User: The target is a dirigent protein from Oryza sativa, with this sequence: MGSSWSHPQFEKSSGLVPRGSHMLEQCPVTKIGPWGSSHEGTVQDITESPKRLESITLYHGWSVDSISFTYLDHAGEKHKAGPWGGPGGDPIMIEFGSSEFLKEVSGTFGPYEGSTVITSINFITNKQTYGPFGRQEGTPFSVPAQNNSSIVGFFGRSGKYINAVGVYVQPI

The starting minibinder is: MKKLFDHNSVFRIFKEIRKELRAGGQEEAVAELYEEFREVEDVEEFLEFLIRFLKRNPGTKFPDGEAYEKLLEEAESLLEEVRQ

Where do they meet?

Expert: The site spans target strands carrying Y59, K78, K80 and D90 to E95, plus loop residues P83 to G89. The binder's first helix lays F11 and F14 against target P91, while its second brings Y34 and R38 to the loop. Every structure and outcome here is a computed prediction, with no laboratory measurement behind it.

User: Do K15->H and R38->H make the binder weaker?

Expert: Yes, much weaker by prediction, with no reliable pose. In the starting design, K15 rests on target D90, and R38 hydrogen bonds to the backbone of target P83, G85 and G86. The shorter, mostly neutral histidine may not reach those partners, though either substitution could be responsible.

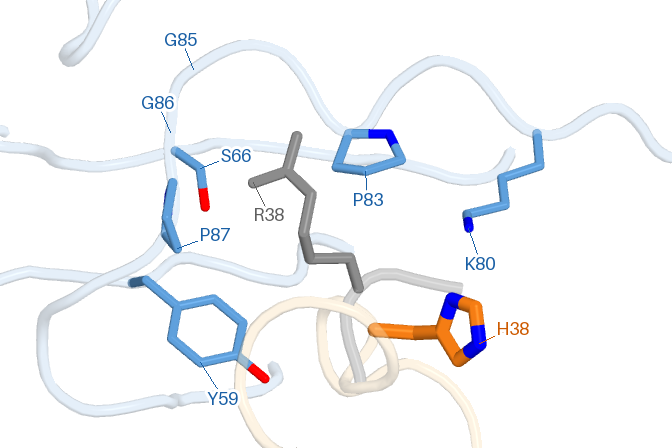
R38->H laid onto the earlier pose near target P83, G85 and G86, with the old side chain gray, the new one orange and target residues blue. Dashes in these pictures mark polar contacts in a single prediction; a bond that most other predictions lack is treated as absent in the text.

User: Tighter or looser binding after F14->V and F46->V?

Expert: Far looser in the prediction, which finds no convincing placement. Both phenylalanines lie against target P91, and F14 also meets target Y59. Aromatic rings pack well on proline, and two small valines probably leave that patch uncovered.

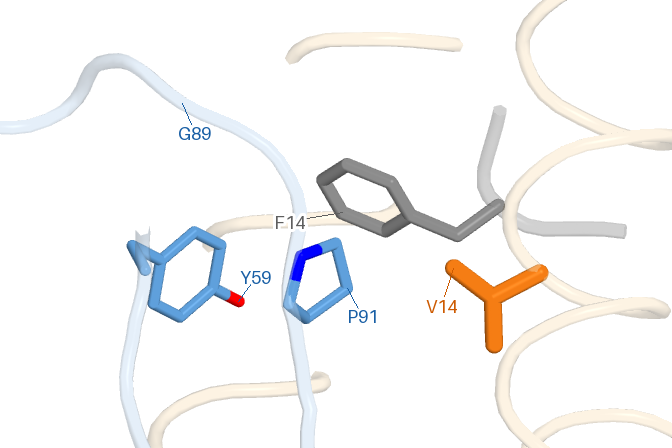
F14->V beside target Y59, G89 and P91.

User: What is the predicted consequence of E39->Q with V43->L?

Expert: Improvement. Q39 gives up the salt bridge to target K80 but keeps its backbone hydrogen bond there. V43 only grazes target M93 and E95, and L43 has no lasting contact. Elsewhere, binder H7 gains target M93 and R38 gains target Y59, while F14 loses Y59 and F46 loses P91. These exchanges don't clearly explain the gain. Both substitutions carry forward in the running best.

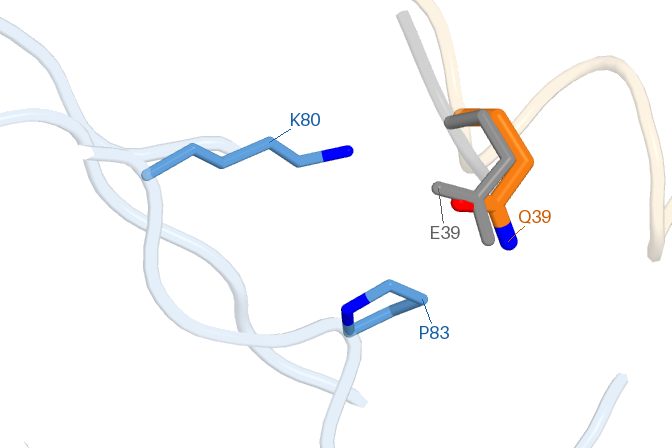
E39->Q beside target K80 and P83.

User: Do F11->L, R38->T, V40->L and F46->L leave binding intact?

Expert: No, they are predicted to impair it severely. L11 keeps target P91 and I92 but misses M93, which position 46 also stops touching. T38 still packs on target Y59 and P83, yet loses arginine's hydrogen bonds to G85 and G86. Position 40 brushes target K80 either way. Shorter reach at several places may add up.

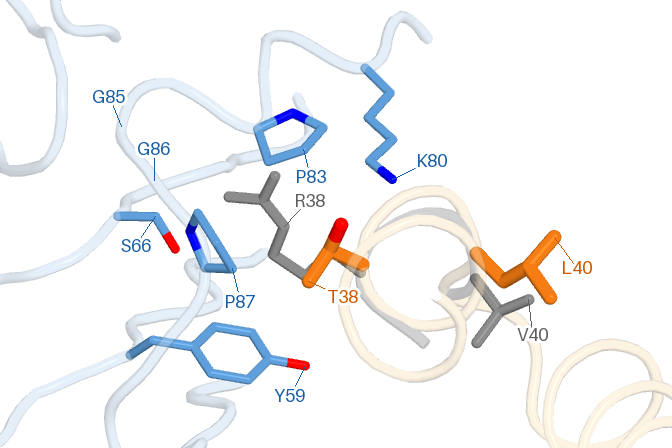
R38->T and V40->L near target Y59, K80, P83 and G86.

User: What is the expected affinity change for F11->S with R22->E?

Expert: A large decrease, and the pose shifts. S11 makes a hydrogen bond to the backbone of target P91 in place of phenylalanine's packing across P91, I92 and M93. Binder R18 also loses its bond to target G89. Position 22 has no stable contact before or after, so the missing ring is the likelier cause.

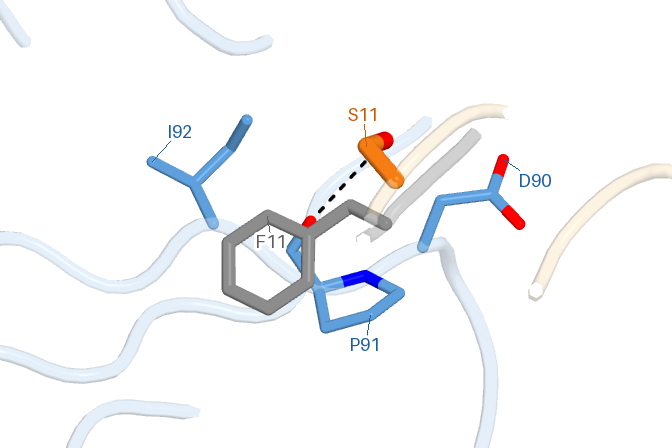
F11->S near target D90, P91 and I92, with the old binder laid onto the new pose.

User: Tell me whether D6->T, F11->Y, F37->V and A75->S affect binding.

Expert: They seem to: predicted binding weakens sharply, and no dependable pose emerges. D6 and A75 have no regular target partner, and F37 only skims target Y59 and P91. Tyrosine keeps the ring at 11 but adds a hydroxyl that may fit poorly against a nonpolar patch, a tentative reading among four substitutions.

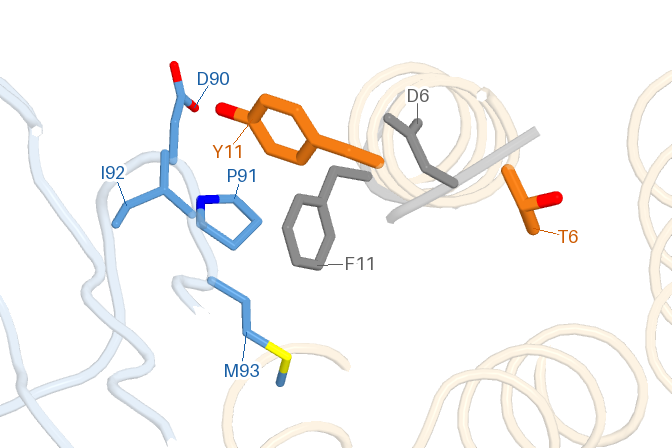
F11->Y and D6->T laid onto the earlier pose, with target D90, P91, I92 and M93.

User: Does F11->S with D42->N weaken the binder?

Expert: Yes, greatly, according to the prediction. S11 hardly reaches target P91 and I92, and binder Y34 loses target P87. N42 picks up faint contacts with target K78, M93 and E95, and binder H7 settles on target I92, but these apparently cannot replace the phenylalanine.

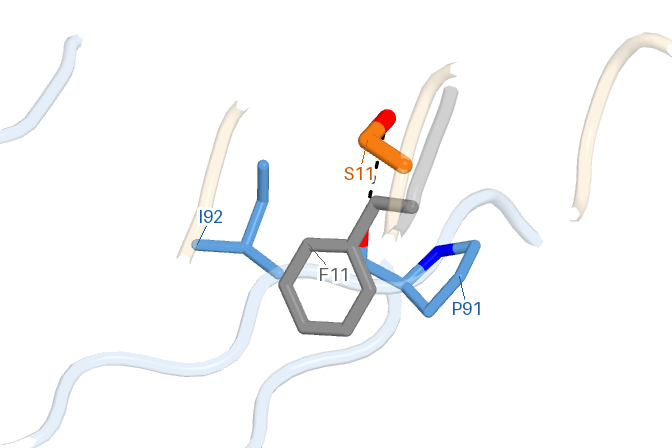
F11->S beside target P91 and I92, with the old binder laid onto the new pose.

User: Is binding tighter or looser with F11->I, R18->S, Y34->W and F37->V?

Expert: Predicted binding is much looser, without a trustworthy pose. In the running best, R18 forms a salt bridge with target D90, and both R18 and Y34 hydrogen bond to the backbone of target G89. Serine is too short to mimic arginine, and tryptophan lacks tyrosine's hydroxyl. With the rings at 11 and 37 also gone, the cause cannot be singled out.

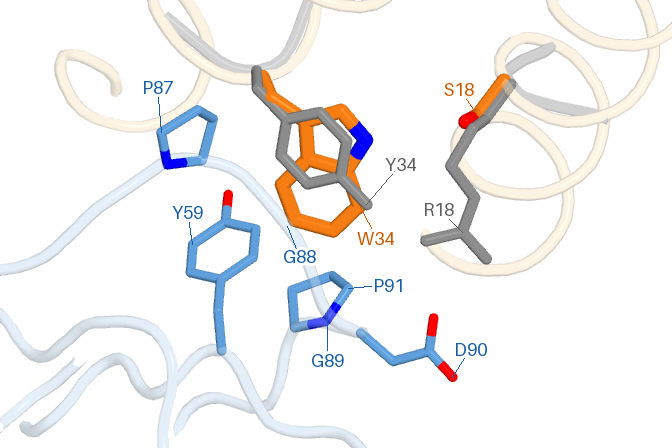
Y34->W and R18->S laid onto the earlier pose near target Y59, P87, G89 and D90.

User: What verdict describes the predicted effect of F11->S with S77->E?

Expert: Decline. S11 again trades packing on target P91, I92 and M93 for a hydrogen bond to the P91 backbone. Binder F14 regains target Y59, and position 77 stays out of contact. The drop is milder than in the other S11 variants, but all three suggest that this patch needs a large nonpolar side chain.

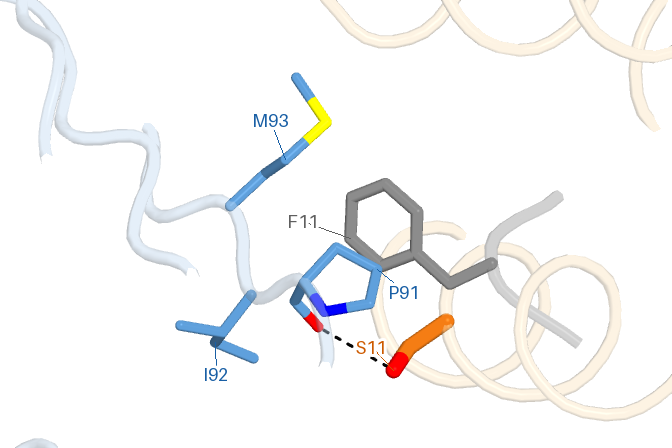
F11->S beside target P91, I92 and M93.

User: Does binding survive F14->L, Y34->L, F37->D and F46->L?

Expert: No, the modelled loss is large. L14 loses target P91 and L46 loses target M93. L34 retains only target P87, giving up Y59, G88 and the hydrogen bond to G89. D37 gains a hydrogen bond to target Y59, which seems too little to offset removing four aromatic rings.

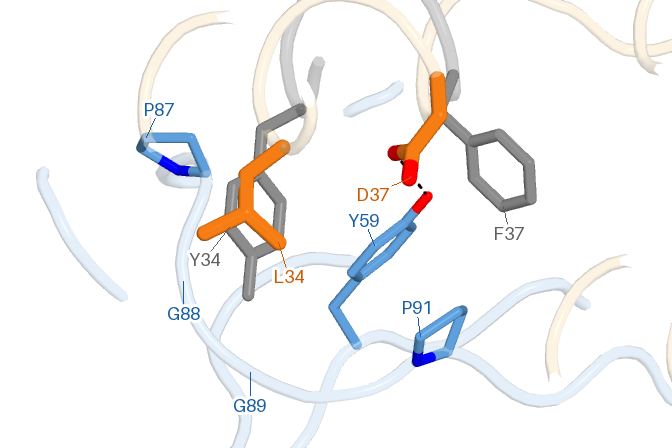
Y34->L and F37->D near target Y59, P87, G89 and P91.

User: How is affinity expected to change with H7->P and F46->L?

Expert: It decreases. H7 and F46 both rest against target M93, and neither replacement keeps a steady hold on it. Proline also lacks the backbone NH used in helical hydrogen bonding, so it might disturb the start of the helix carrying F11.

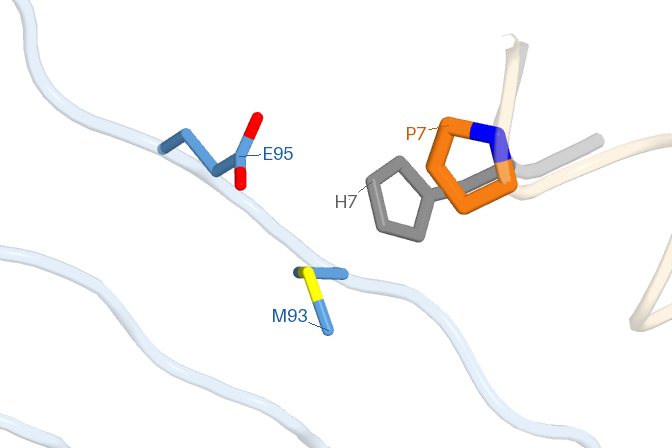
H7->P beside target M93 and E95.

User: Do K15->H, R18->I, Y34->F and Q39->E affect how the binder binds?

Expert: They appear to: modelled binding falls steeply, leaving no credible pose. The first two remove the positive charges facing target D90, while I18 and F34 lack the groups that hydrogen bond to target G89. Losing this polar network is a plausible cause. E39 simply restores the starting residue near target K80.

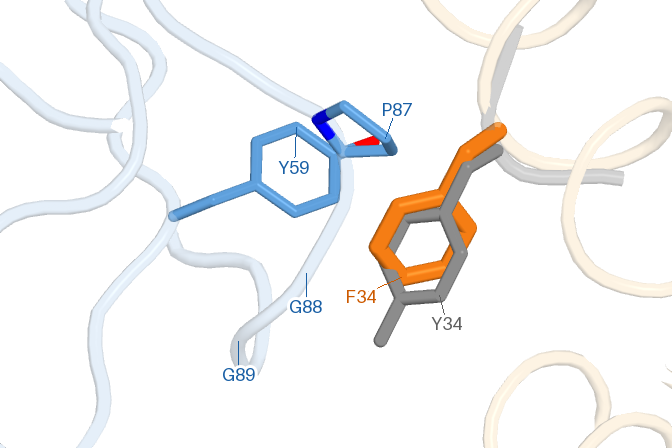
Y34->F laid onto the earlier pose beside target Y59, P87, G88 and G89.

User: Do F11->Y, K15->Y, F37->W and Q39->G make a weaker binder?

Expert: Yes, a far weaker one is predicted, with no settled placement. Three larger rings may crowd the surface around target Y59, D90 and P91. Position 39 bonds to target K80 through its backbone, which glycine could loosen by destabilizing the helix. Their separate effects are unknown.

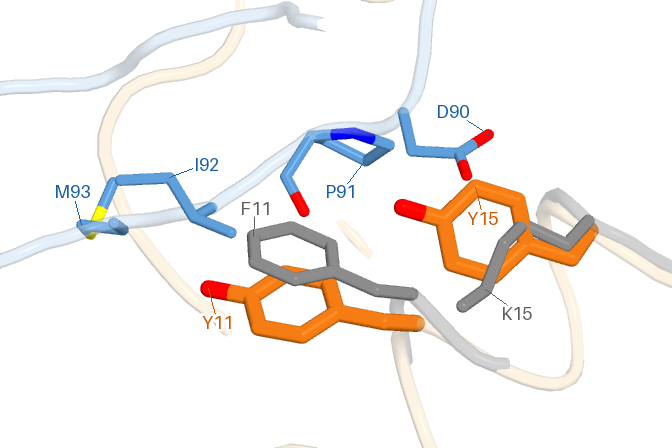
F11->Y and K15->Y laid onto the earlier pose near target D90, P91, I92 and M93.

User: Tighter or looser after K3->L and D6->T?

Expert: Looser, as modelled. Neither position consistently touches the target before or after. Binder R38 loses target Y59 and Q39 loses its bond to target K80, while H7 gains a hydrogen bond to target E95. Any effect is presumably indirect, and the contacts leave it unexplained.

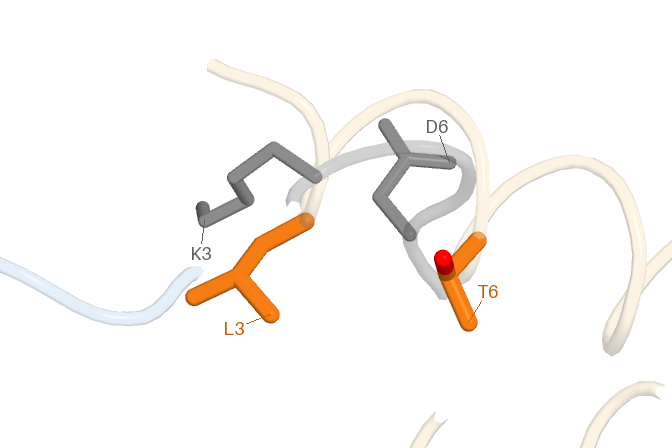
K3->L and D6->T, with the old binder laid onto the new pose and no target residue close enough to be drawn.

User: Give me a verdict on the predicted result of D42->N with F46->L.

Expert: Improvement. Neither new residue has a persistent contact, and position 46 lets go of target M93. Elsewhere, binder N8 bonds to the M93 backbone, Y34 gains packing on target G89, and R38 gains target P87 while losing its bond to K80. The binder may be seated better, though each substitution also appears in poorer variants and neither earns the credit alone. Both join the running best.

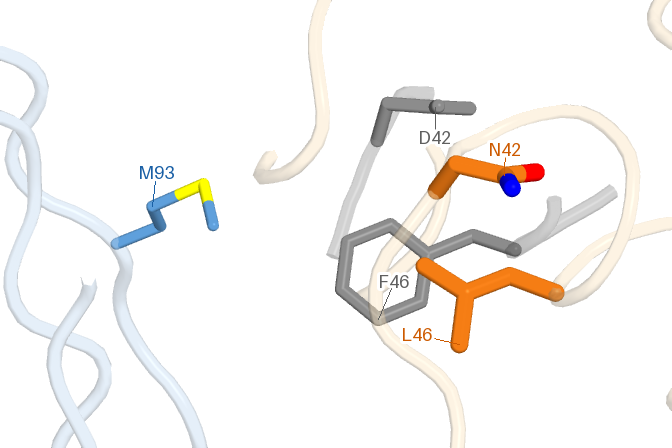
F46->L and D42->N, shown with target M93.

User: Is binding preserved with F37->T, R38->M, V40->A and E74->A?

Expert: Yes, and it is predicted to improve. Where F37 only brushes target Y59, T37 hydrogen bonds to it through both side chain and backbone. M38 loses arginine's bond to target G85 but keeps the packing on Y59, P83, G86 and P87, suggesting that length and nonpolar surface can suffice there.

A40 lightly touches target T57 and M93 instead of K80, and position 74 remains out of contact. Binder F14 regains target Y59 and E41 gains a salt bridge to target K78, while H7 and N8 lose M93. All four substitutions enter the running best, with their contributions unseparated.

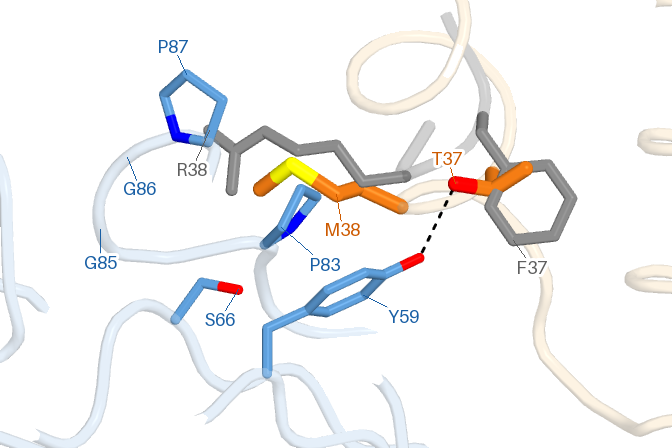
R38->M and F37->T near target Y59, P83, G86 and P87.

User: What affinity change is expected from S9->D, M38->R, K55->E and S77->E?

Expert: None to speak of. R38 restores hydrogen bonds to target G85 and K80 and still packs on Y59, P83 and P87, while binder Q39 loses P83. The other three positions make no sustained target contact. Arginine and methionine both seem to suit position 38, and the running best stays as it is.

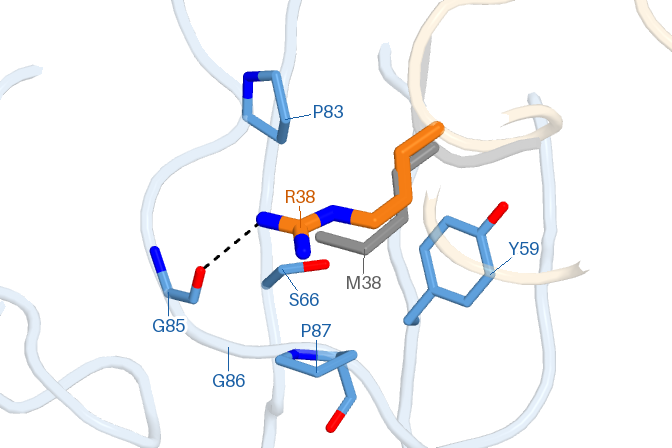
M38->R near target Y59, P83, G85 and P87.

User: Which design is best overall?

Expert: The one carrying F37->T, R38->M, E39->Q, V40->A, D42->N, V43->L, F46->L and E74->A. It has a confidently modelled interface and is predicted to bind far better than the start. Its sequence is: MKKLFDHNSVFRIFKEIRKELRAGGQEEAVAELYEETMQAENLEELLEFLIRFLKRNPGTKFPDGEAYEKLLEAAESLLEEVRQ

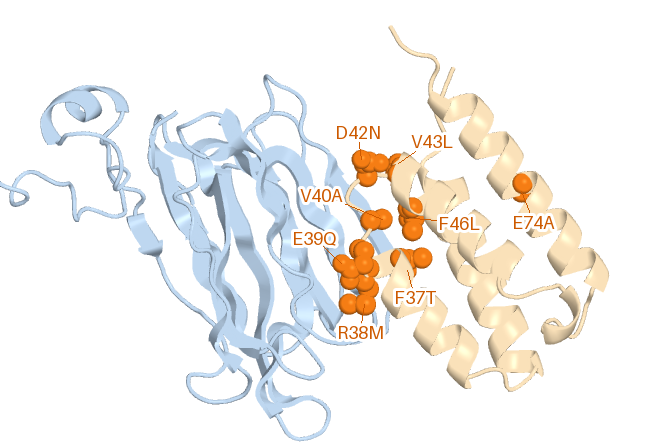
The final complex, with the target pale blue, the binder pale orange and side chains that differ from the start as orange spheres.

User: What does this target want from a binder?

Expert: The predictions favor nonpolar cover over target P91, I92, M93 and Y59, supplied by binder F11 and F14, with L43 and L46 meeting M93 in the final model. They favor positive K15 and R18 beside target D90, and Y34 lying along the glycine-rich loop, where it and R18 bond to target G89.

On the binder's second helix, they favor a small hydrogen-bonding threonine at 37 against target Y59, and a long methionine or arginine at 38 across target P83 to P87. Binder Q39 and E41 engage target K80 and K78.

The clearest thing to avoid is serine at 11. Other replacements at 11, changes at 14, 15, 18 or 34, shorter side chains at 38 and proline at 7 also accompany weaker predicted binding, though always alongside other substitutions.